Nanobody edits against a bacterial DUF5615 domain-containing protein

Target: MIILDENILEGQRLLLDASRLAPRQIGVDIGRKGLKDEEIIVLLRRQRDATFFTRDAGFYMPNLRHRSYCLVVLSVGQNEVATFIRRFLRHPDFDTQAKRMGRVVRISHAGLAVWRLRSQTEIRTVWSRLR

Starting nanobody, numbered sequentially like the target: QVQLQESGGGLVQAGGSLRLSCAASGSIDSDDIMGWYRQAPGKQRELVAAIYPNRRAVYANSVKGRFTISRDNAANTVYLQMNSLKPEDTAVYYCNVELLGPEVPSRLYWGQGTQVTVSS

This is the structural model for those sequences.
């Protein structure tokens, strides 16, 4: 399941809906408006198998890793969110739900930074050609 | 590289109509998203409408039923027909192209913008 943070712009959600990703959004389709970060983590654990997209850098923390979800922090412009979500979901290391679980990811124009479950090191990679 | 040229902006009275055009040139393939965004003074740039190569379109709720996006794929041109204009539609309108090709990472290109002013 793809879940968007509450403050992801309407236009970005519309672009994702048209791309057949069918995302759900905090405070629109799932959860109440104004959920705190801790409440979002509880929701994600209950939902299971969710990939959560946010622009809030506070979610890029290795101690937030959990087998039941993926956290993706988008360090990009607010009108670039749909572009980078599509780019991430097409990346060969992340193109299935199973490949995403337990990971905390930060996305930028330069590439990806990734914490894997139980890893002691951050892994950095560049954007590659997409399939 | 992709270059974008908007045209068709201007001053119009509330209830009037305008048609915006944006011609794209350069390295364009057939797998792209063309769109219109707008930015009013003191506000964030927002999506107005976008159209896919198969002509599937999406619209912001604020313009749905009043605006129509269309494209001419042979001319690499996107249009925005704006009907029943309101003063709230006053903004700079920007053309946007996102290239989606599998051989190149997605890229976003922006035009310079065209002013639309709707008087009450």
């Amino acid at each position: 399941m793809i879940i968007l943070d509450e403050n992801i712009l309407e236009g970005q959600r519309l672009l994702l809906d048209a791309s057949r990703l069918a995302p759900r959004q905090i405070g629109v389709d799932i959860g109440r408006k104004g959920l705190k970060d801790e409440e979002i983590i509880v929701l994600l654990r209950r939902q299971r198998d969710a990939t959560f997209f946010t622009r809030d850098a506070g979610f890029y923390m290795p101690n937030l890793r959990h087998r039941s979800y993926c956290l993706v922090v988008l360090s990009v412009g607010q009108n670039e969110v749909a572009t980078f979500i599509r780019r991430f979901l097409r990346h060969p290391d992340f193109d299935t739900q199973a490949k995403r679980m337990g990971r905390v990811v930060r996305i930028s124009h330069a590439g990806l930074a990734v914490w894997r479950l139980r890893s002691q090191t951050e892994i950095r990679t560049v954007w590659s050609r997409l399939r | 590289q992709v270059q974008l040229q908007e045209s068709g902006g201007g001053l119009v009275q509330a209830g009037g109509s305008l048609r915006l055009s944006c011609a794209a040139s350069g390295s364009i393939d057939s797998d792209d998203i063309m769109g219109w965004y707008r930015q009013a003074p003191g506000k964030q740039r927002e999506l107005v409408a976008a159209i896919y190569p198969n002509r599937r379109a999406v619209y912001a709720n604020s313009v749905k039923g009043r605006f129509t996006i269309s494209r001419d794929n042979a001319a690499n041109t996107v249009y925005l027909q704006m009907n029943s204009l309101k003063p709230e539609d006053t903004a700079v309108y920007y053309c946007n192209v996102e290239l989606l090709g599998p051989e190149v990472p997605s890229r976003l290109y922006w035009g310079q913008g065209t002013q639309v002013t709707v008087s009450s």

All structures and binding effects described here are computed predictions rather than measurements.

1. P102D with L108D ranks far lower than the starting design, which remains the baseline. In the binder's CDR3, P102 grazes target R90 and L108 rests against target E80 and T83. The mutant cannot be placed reliably on the target. Putting a carboxylate beside E80 is a plausible cause, though the edits are not separated.

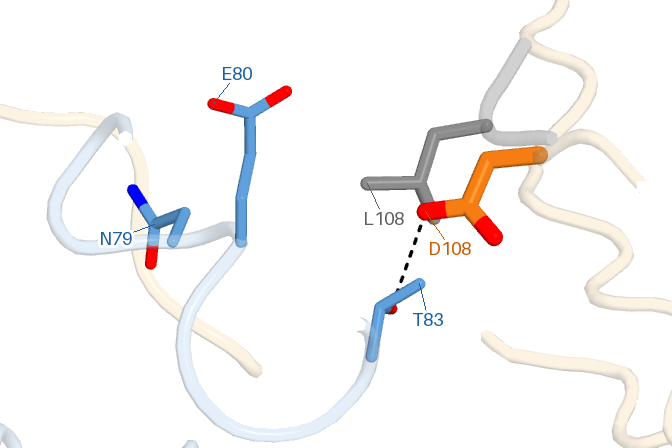
L108D near target N79, E80 and T83, with the old side chain gray, the new one orange and target residues blue. Here and below, any dashes link polar atoms that lie close in one sampled model; the text goes by what most predictions agree on, which may be fewer bonds.

2. R56N with A57T ranks higher and becomes the baseline. Binder R56, in CDR2, sits close to target R20, another positive charge. N56 makes no lasting target contact, and neither does position 57 before or after. The gain may come from removing repulsion, although T57 could contribute indirectly.

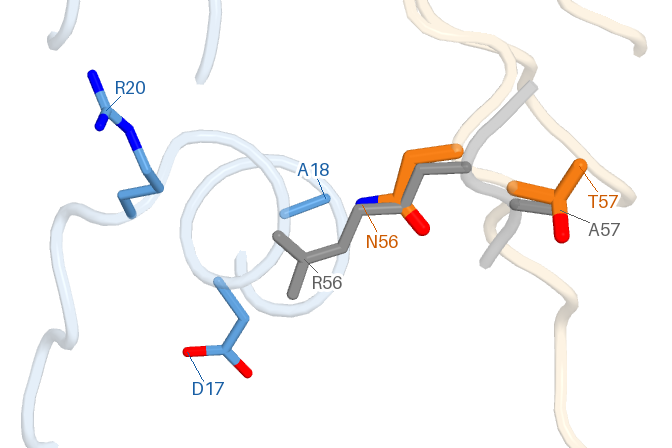
R56N and A57T with target D17, A18 and R20.

3. P102D with E103T is predicted to be tolerated, ranking about level, so the baseline stays. Binder D102 turns a glancing contact with target R90 into a salt bridge, while position 103 stays clear of the target either way. An exposed ion pair may gain little over hydration. This tolerance also points toward L108D as the problem in mutant 1.

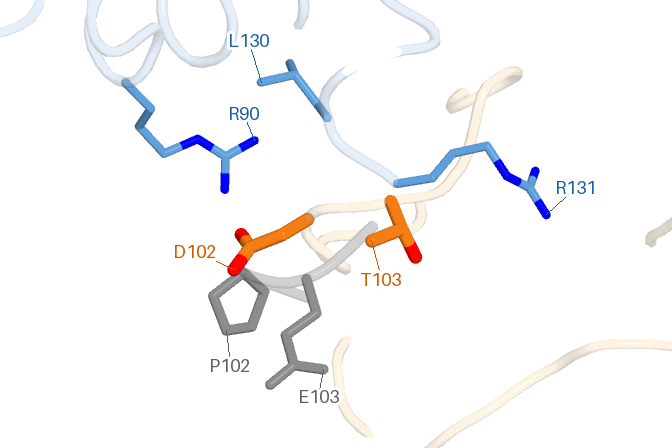
P102D and E103T with target R90, L130 and R131.

4. For Y59F with L108I, the predicted effect is negative, and both are dropped. Binder position 59 in CDR2 only brushes target L14, with or without its hydroxyl. I108 keeps the leucine's contact with target E80 and also reaches T83. These contacts do not explain the decline.

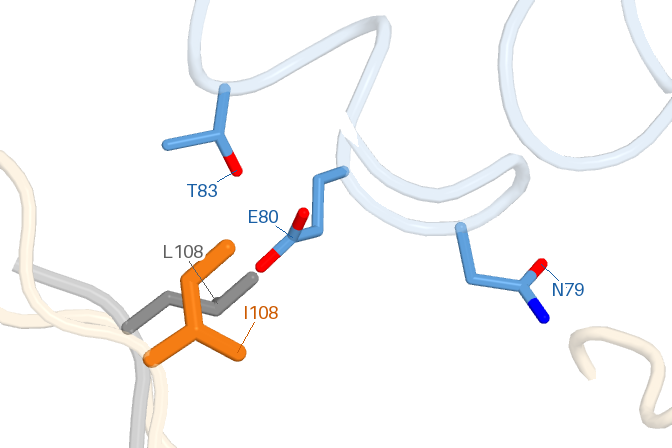
L108I with target N79, E80 and T83.

5. E98G with S106W is much less likely to bind, by the model. Binder E98 in CDR3 lies against target T83, hydrogen-bonds to it and forms a salt bridge with R86. Glycine gives up all of that, while W106 simply retains the serine's contact with target R87. Losing the glutamate is the likelier cause, and a new hydrogen bond from binder Y37 to target Q12 does not make up the deficit.

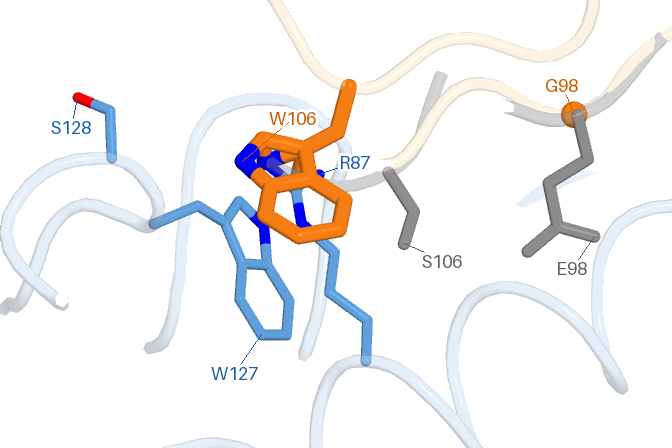
S106W and E98G, with the old binder overlaid on the new pose, and target R87, W127 and S128.

6. V58F with S106I ranks far below the baseline. In binder CDR2, V58 touches target L14, whereas F58 meets A18 instead. I106 adds target F84 to its R87 contact, and CDR3 gains interactions with target R129 and L130. However, hydrogen bonds from binder Y52 to target S19 and binder N61 to target E10 disappear. The larger ring may be displacing the CDR2 side of the interface.

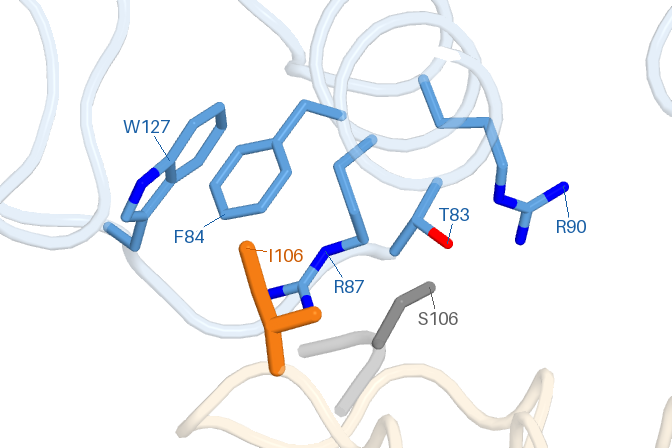
S106I with target F84, R87 and W127.

7. L100F with S106D is predicted to be damaging and is not kept. Binder L100 in CDR3 skims target R86, and F100 merely skims R90 as well. D106 loses the serine's contact with target R87 and forms no salt bridge in exchange. A nearby arginine evidently does not guarantee an acid a partner.

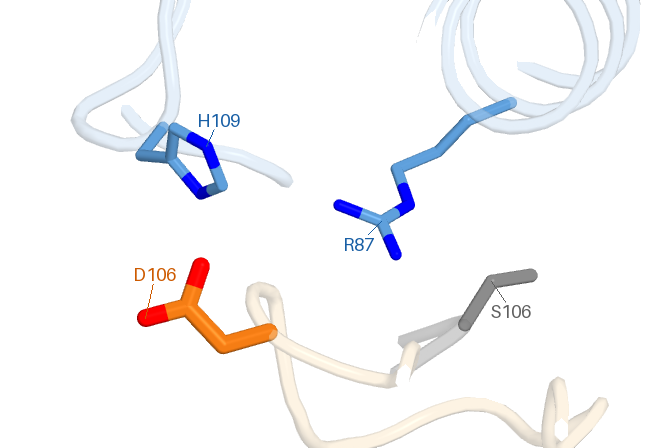
S106D, with the old binder overlaid on the new pose, and target R87 and H109.

8. Y52S with N56Y has a strongly negative predicted effect. Binder Y52 in CDR2 covers target L15 and A18 and hydrogen-bonds to S19 and the L15 backbone. Serine keeps none of this, and Y56 only grazes target R20. Binder W110 also loses target N79. Despite new contacts from binder L47 and V58, the missing ring at 52 seems hard to replace.

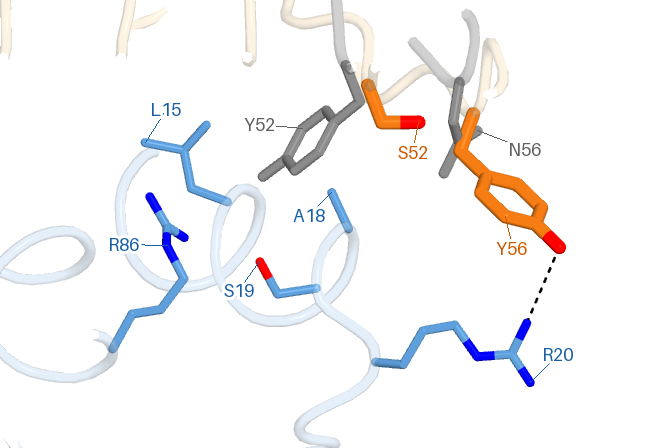
Y52S and N56Y with target L15, A18, S19 and R20.

9. A50G with Y52W leaves the ranking about unchanged, and the baseline stands. Binder G50 gives up a marginal contact with target L15. W52 still covers target L15 and A18 but lacks the tyrosine's hydrogen bonds. This suggests that aromatic coverage matters more than the hydroxyl here, at least with glycine at 50.

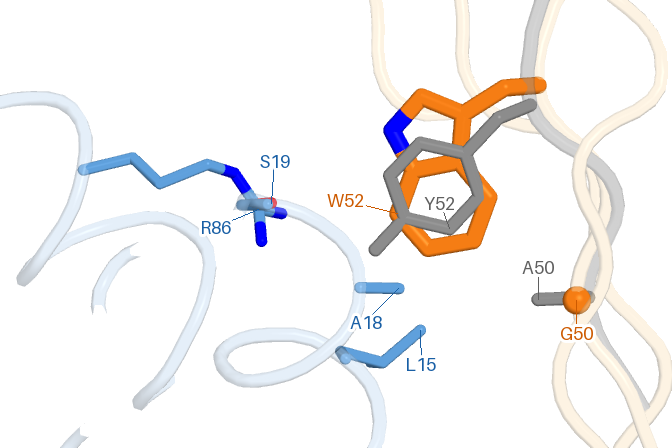
Y52W and A50G with target L15, A18 and S19.

10. E98R with P105S ranks far lower. In the baseline, binder E98 pairs with target R86, and P105 in CDR3 lies against target R87 and W127. The mutant has no dependable docked arrangement. Charge reversal beside R86 would be expected to repel, and losing proline may also loosen the loop.

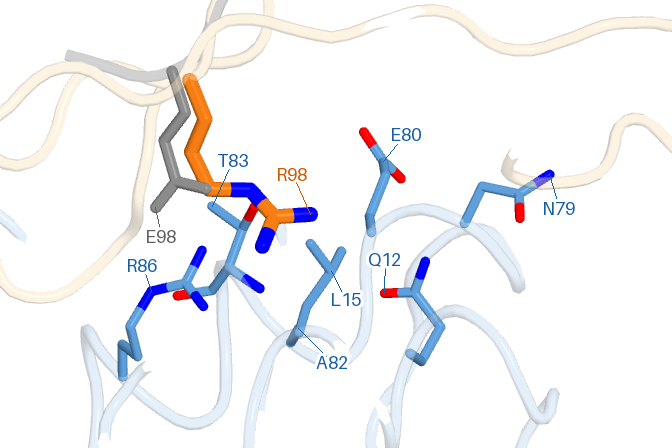
E98R, overlaid on the earlier design's pose, with target L15, T83 and R86.

11. P102D with S106P is predicted to be advantageous and becomes the baseline. Binder P106 extends the serine's R87 contact to target F84 and W127, aromatic surfaces that suit a proline ring. D102 leaves target R90, lies against R129 and L130, and makes backbone hydrogen bonds with R87 and R129. Binder E103 gains a backbone hydrogen bond to target R87, and binder V104 meets target W127 and S128. Since P102D brings no gain in mutant 3, P106 may be shaping the loop, but neither edit is tested alone.

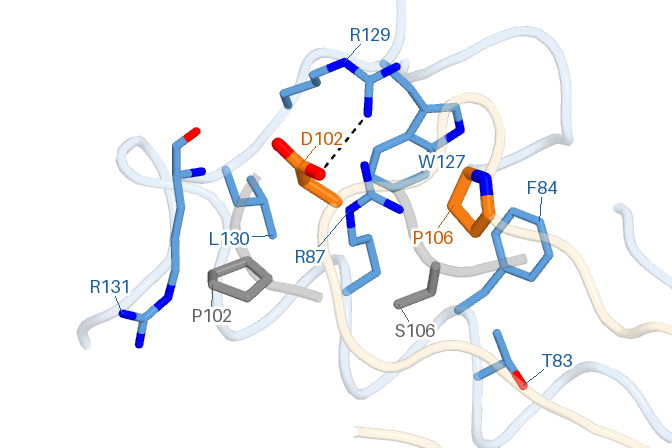
S106P and P102D, with the old binder overlaid on the new pose, and target F84, R87, W127, R129 and L130.

12. With E98H and E103T, the design ranks lower than this new baseline. Binder H98 keeps the hydrogen bond to target T83 but loses the snug fit against it and the R86 salt bridge. T103 preserves the backbone bond to target R87, while binder Y52 slips off target L15. As in mutants 5 and 10, the missing negative charge at 98 is a reasonable suspect.

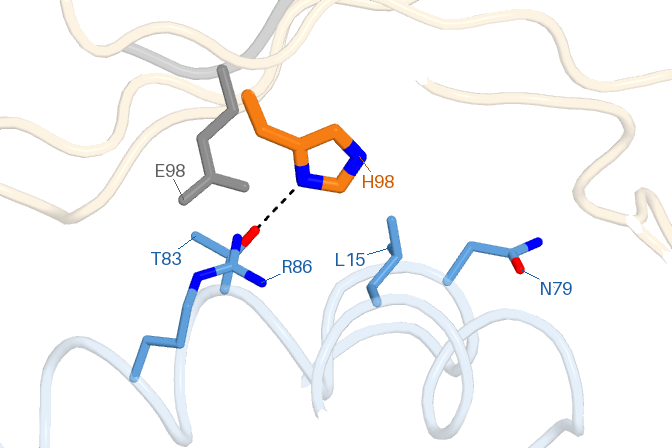
E98H with target L15, T83 and R86.

13. Y52N with E103V is less likely to bind, by the model. Binder N52 manages only a faint contact with target A18, losing the tyrosine's coverage and hydrogen bonds. V103 retains its backbone bond to target R87, although binder D102 loses its own. The result again fits a need for a large ring at 52.

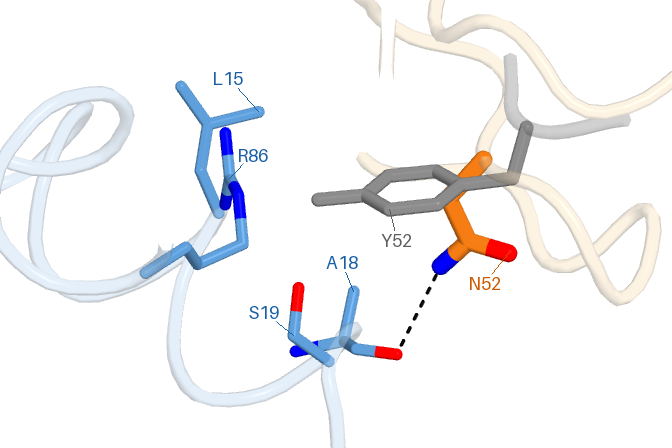
Y52N with target L15, A18 and S19.

14. L100R with L108Y is predicted to be severely damaging. Binder L100 lightly touches target R86 and R90, so arginine puts a positive charge beside both. Y108 keeps the leucine's contacts with target E80 and T83 and adds a hydrogen bond to T83. The loop also rearranges, with binder D102 losing target R87 and L130, and binder P106 trading target W127 for T83. Repulsion probably contributes, though the bulkier tyrosine may too.

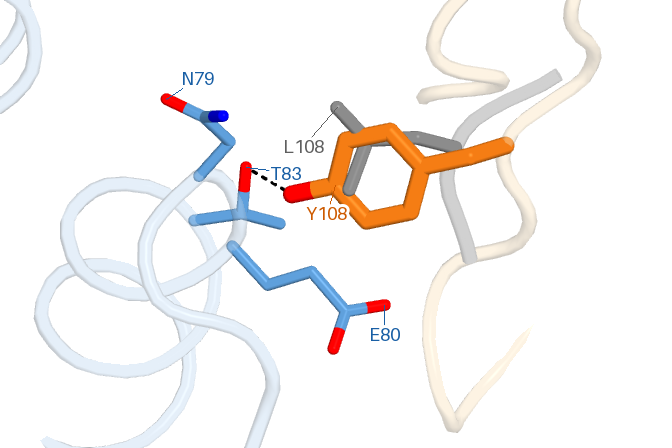
L108Y with target N79, E80 and T83.

15. The predicted effect of D102Q with P106G is negative. Binder Q102 loses the aspartate's backbone bonds and only brushes target R129 and L130. G106 makes a backbone bond to target R87 but gives up the proline's fit against F84, R87 and W127. Binder E103 loses its R87 bond too. A more flexible loop could account for these losses.

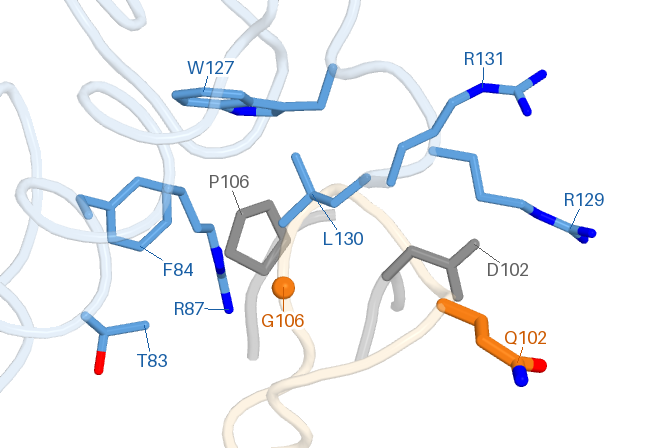
D102Q and P106G with target F84, R87, W127, R129 and L130.

16. A50F with V104I ranks much lower and is discarded. Binder F50 presses on target L15, which alanine hardly reaches, but neighboring Y52 loses its fit against that residue. I104 touches target W127, S128 and R129 just as valine does. Crowding at 50 is the more plausible explanation.

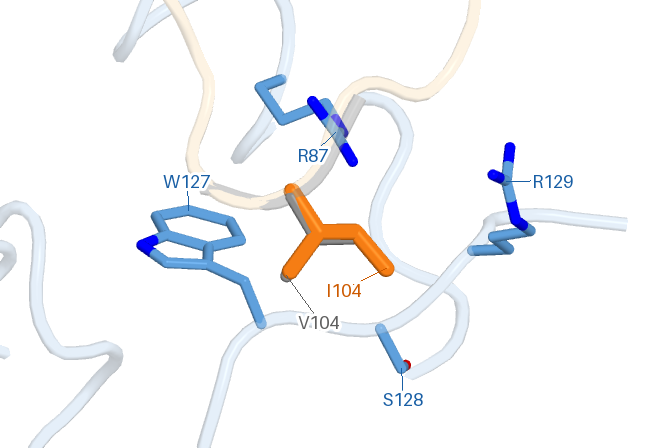
V104I with target W127, S128 and R129.

The best design overall is mutant 11, which carries R56N, A57T, P102D and S106P. It ranks higher than the start, with a confidently predicted interface.

Final sequence: QVQLQESGGGLVQAGGSLRLSCAASGSIDSDDIMGWYRQAPGKQRELVAAIYPNRNTVYANSVKGRFTISRDNAANTVYLQMNSLKPEDTAVYYCNVELLGDEVPPRLYWGQGTQVTVSS

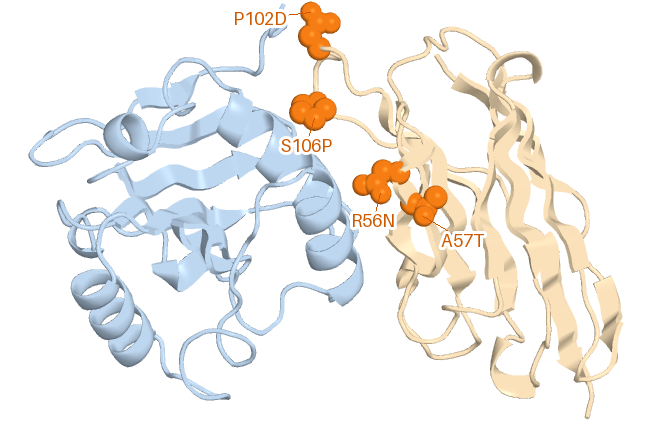
The final complex, with the target pale blue, the binder pale orange and side chains differing from the start as orange spheres.

For this target, the predictions favor a binder with an aromatic at 52 over target L15 and A18, and glutamate at 98 facing target T83 and R86. They also favor D102 together with P106, laying CDR3 against target F84, R87 and W127 through L130, largely by shape and backbone hydrogen bonds. Leucine at 108, against target E80 and T83, is the safest choice seen. Binder framework residues Y37, Q44, R45, L47 and N61 supply further contacts with target E10, G11, L15, Q78 and N79, but are never varied.

The predictions argue against positive charge at binder 56, 98 or 100, near the target's arginines, and against aspartate at 106 or 108. They also disfavor small polar residues at 52 and bulky rings at 50 or 58. Because every mutant pairs two edits, these preferences for individual positions remain inferences.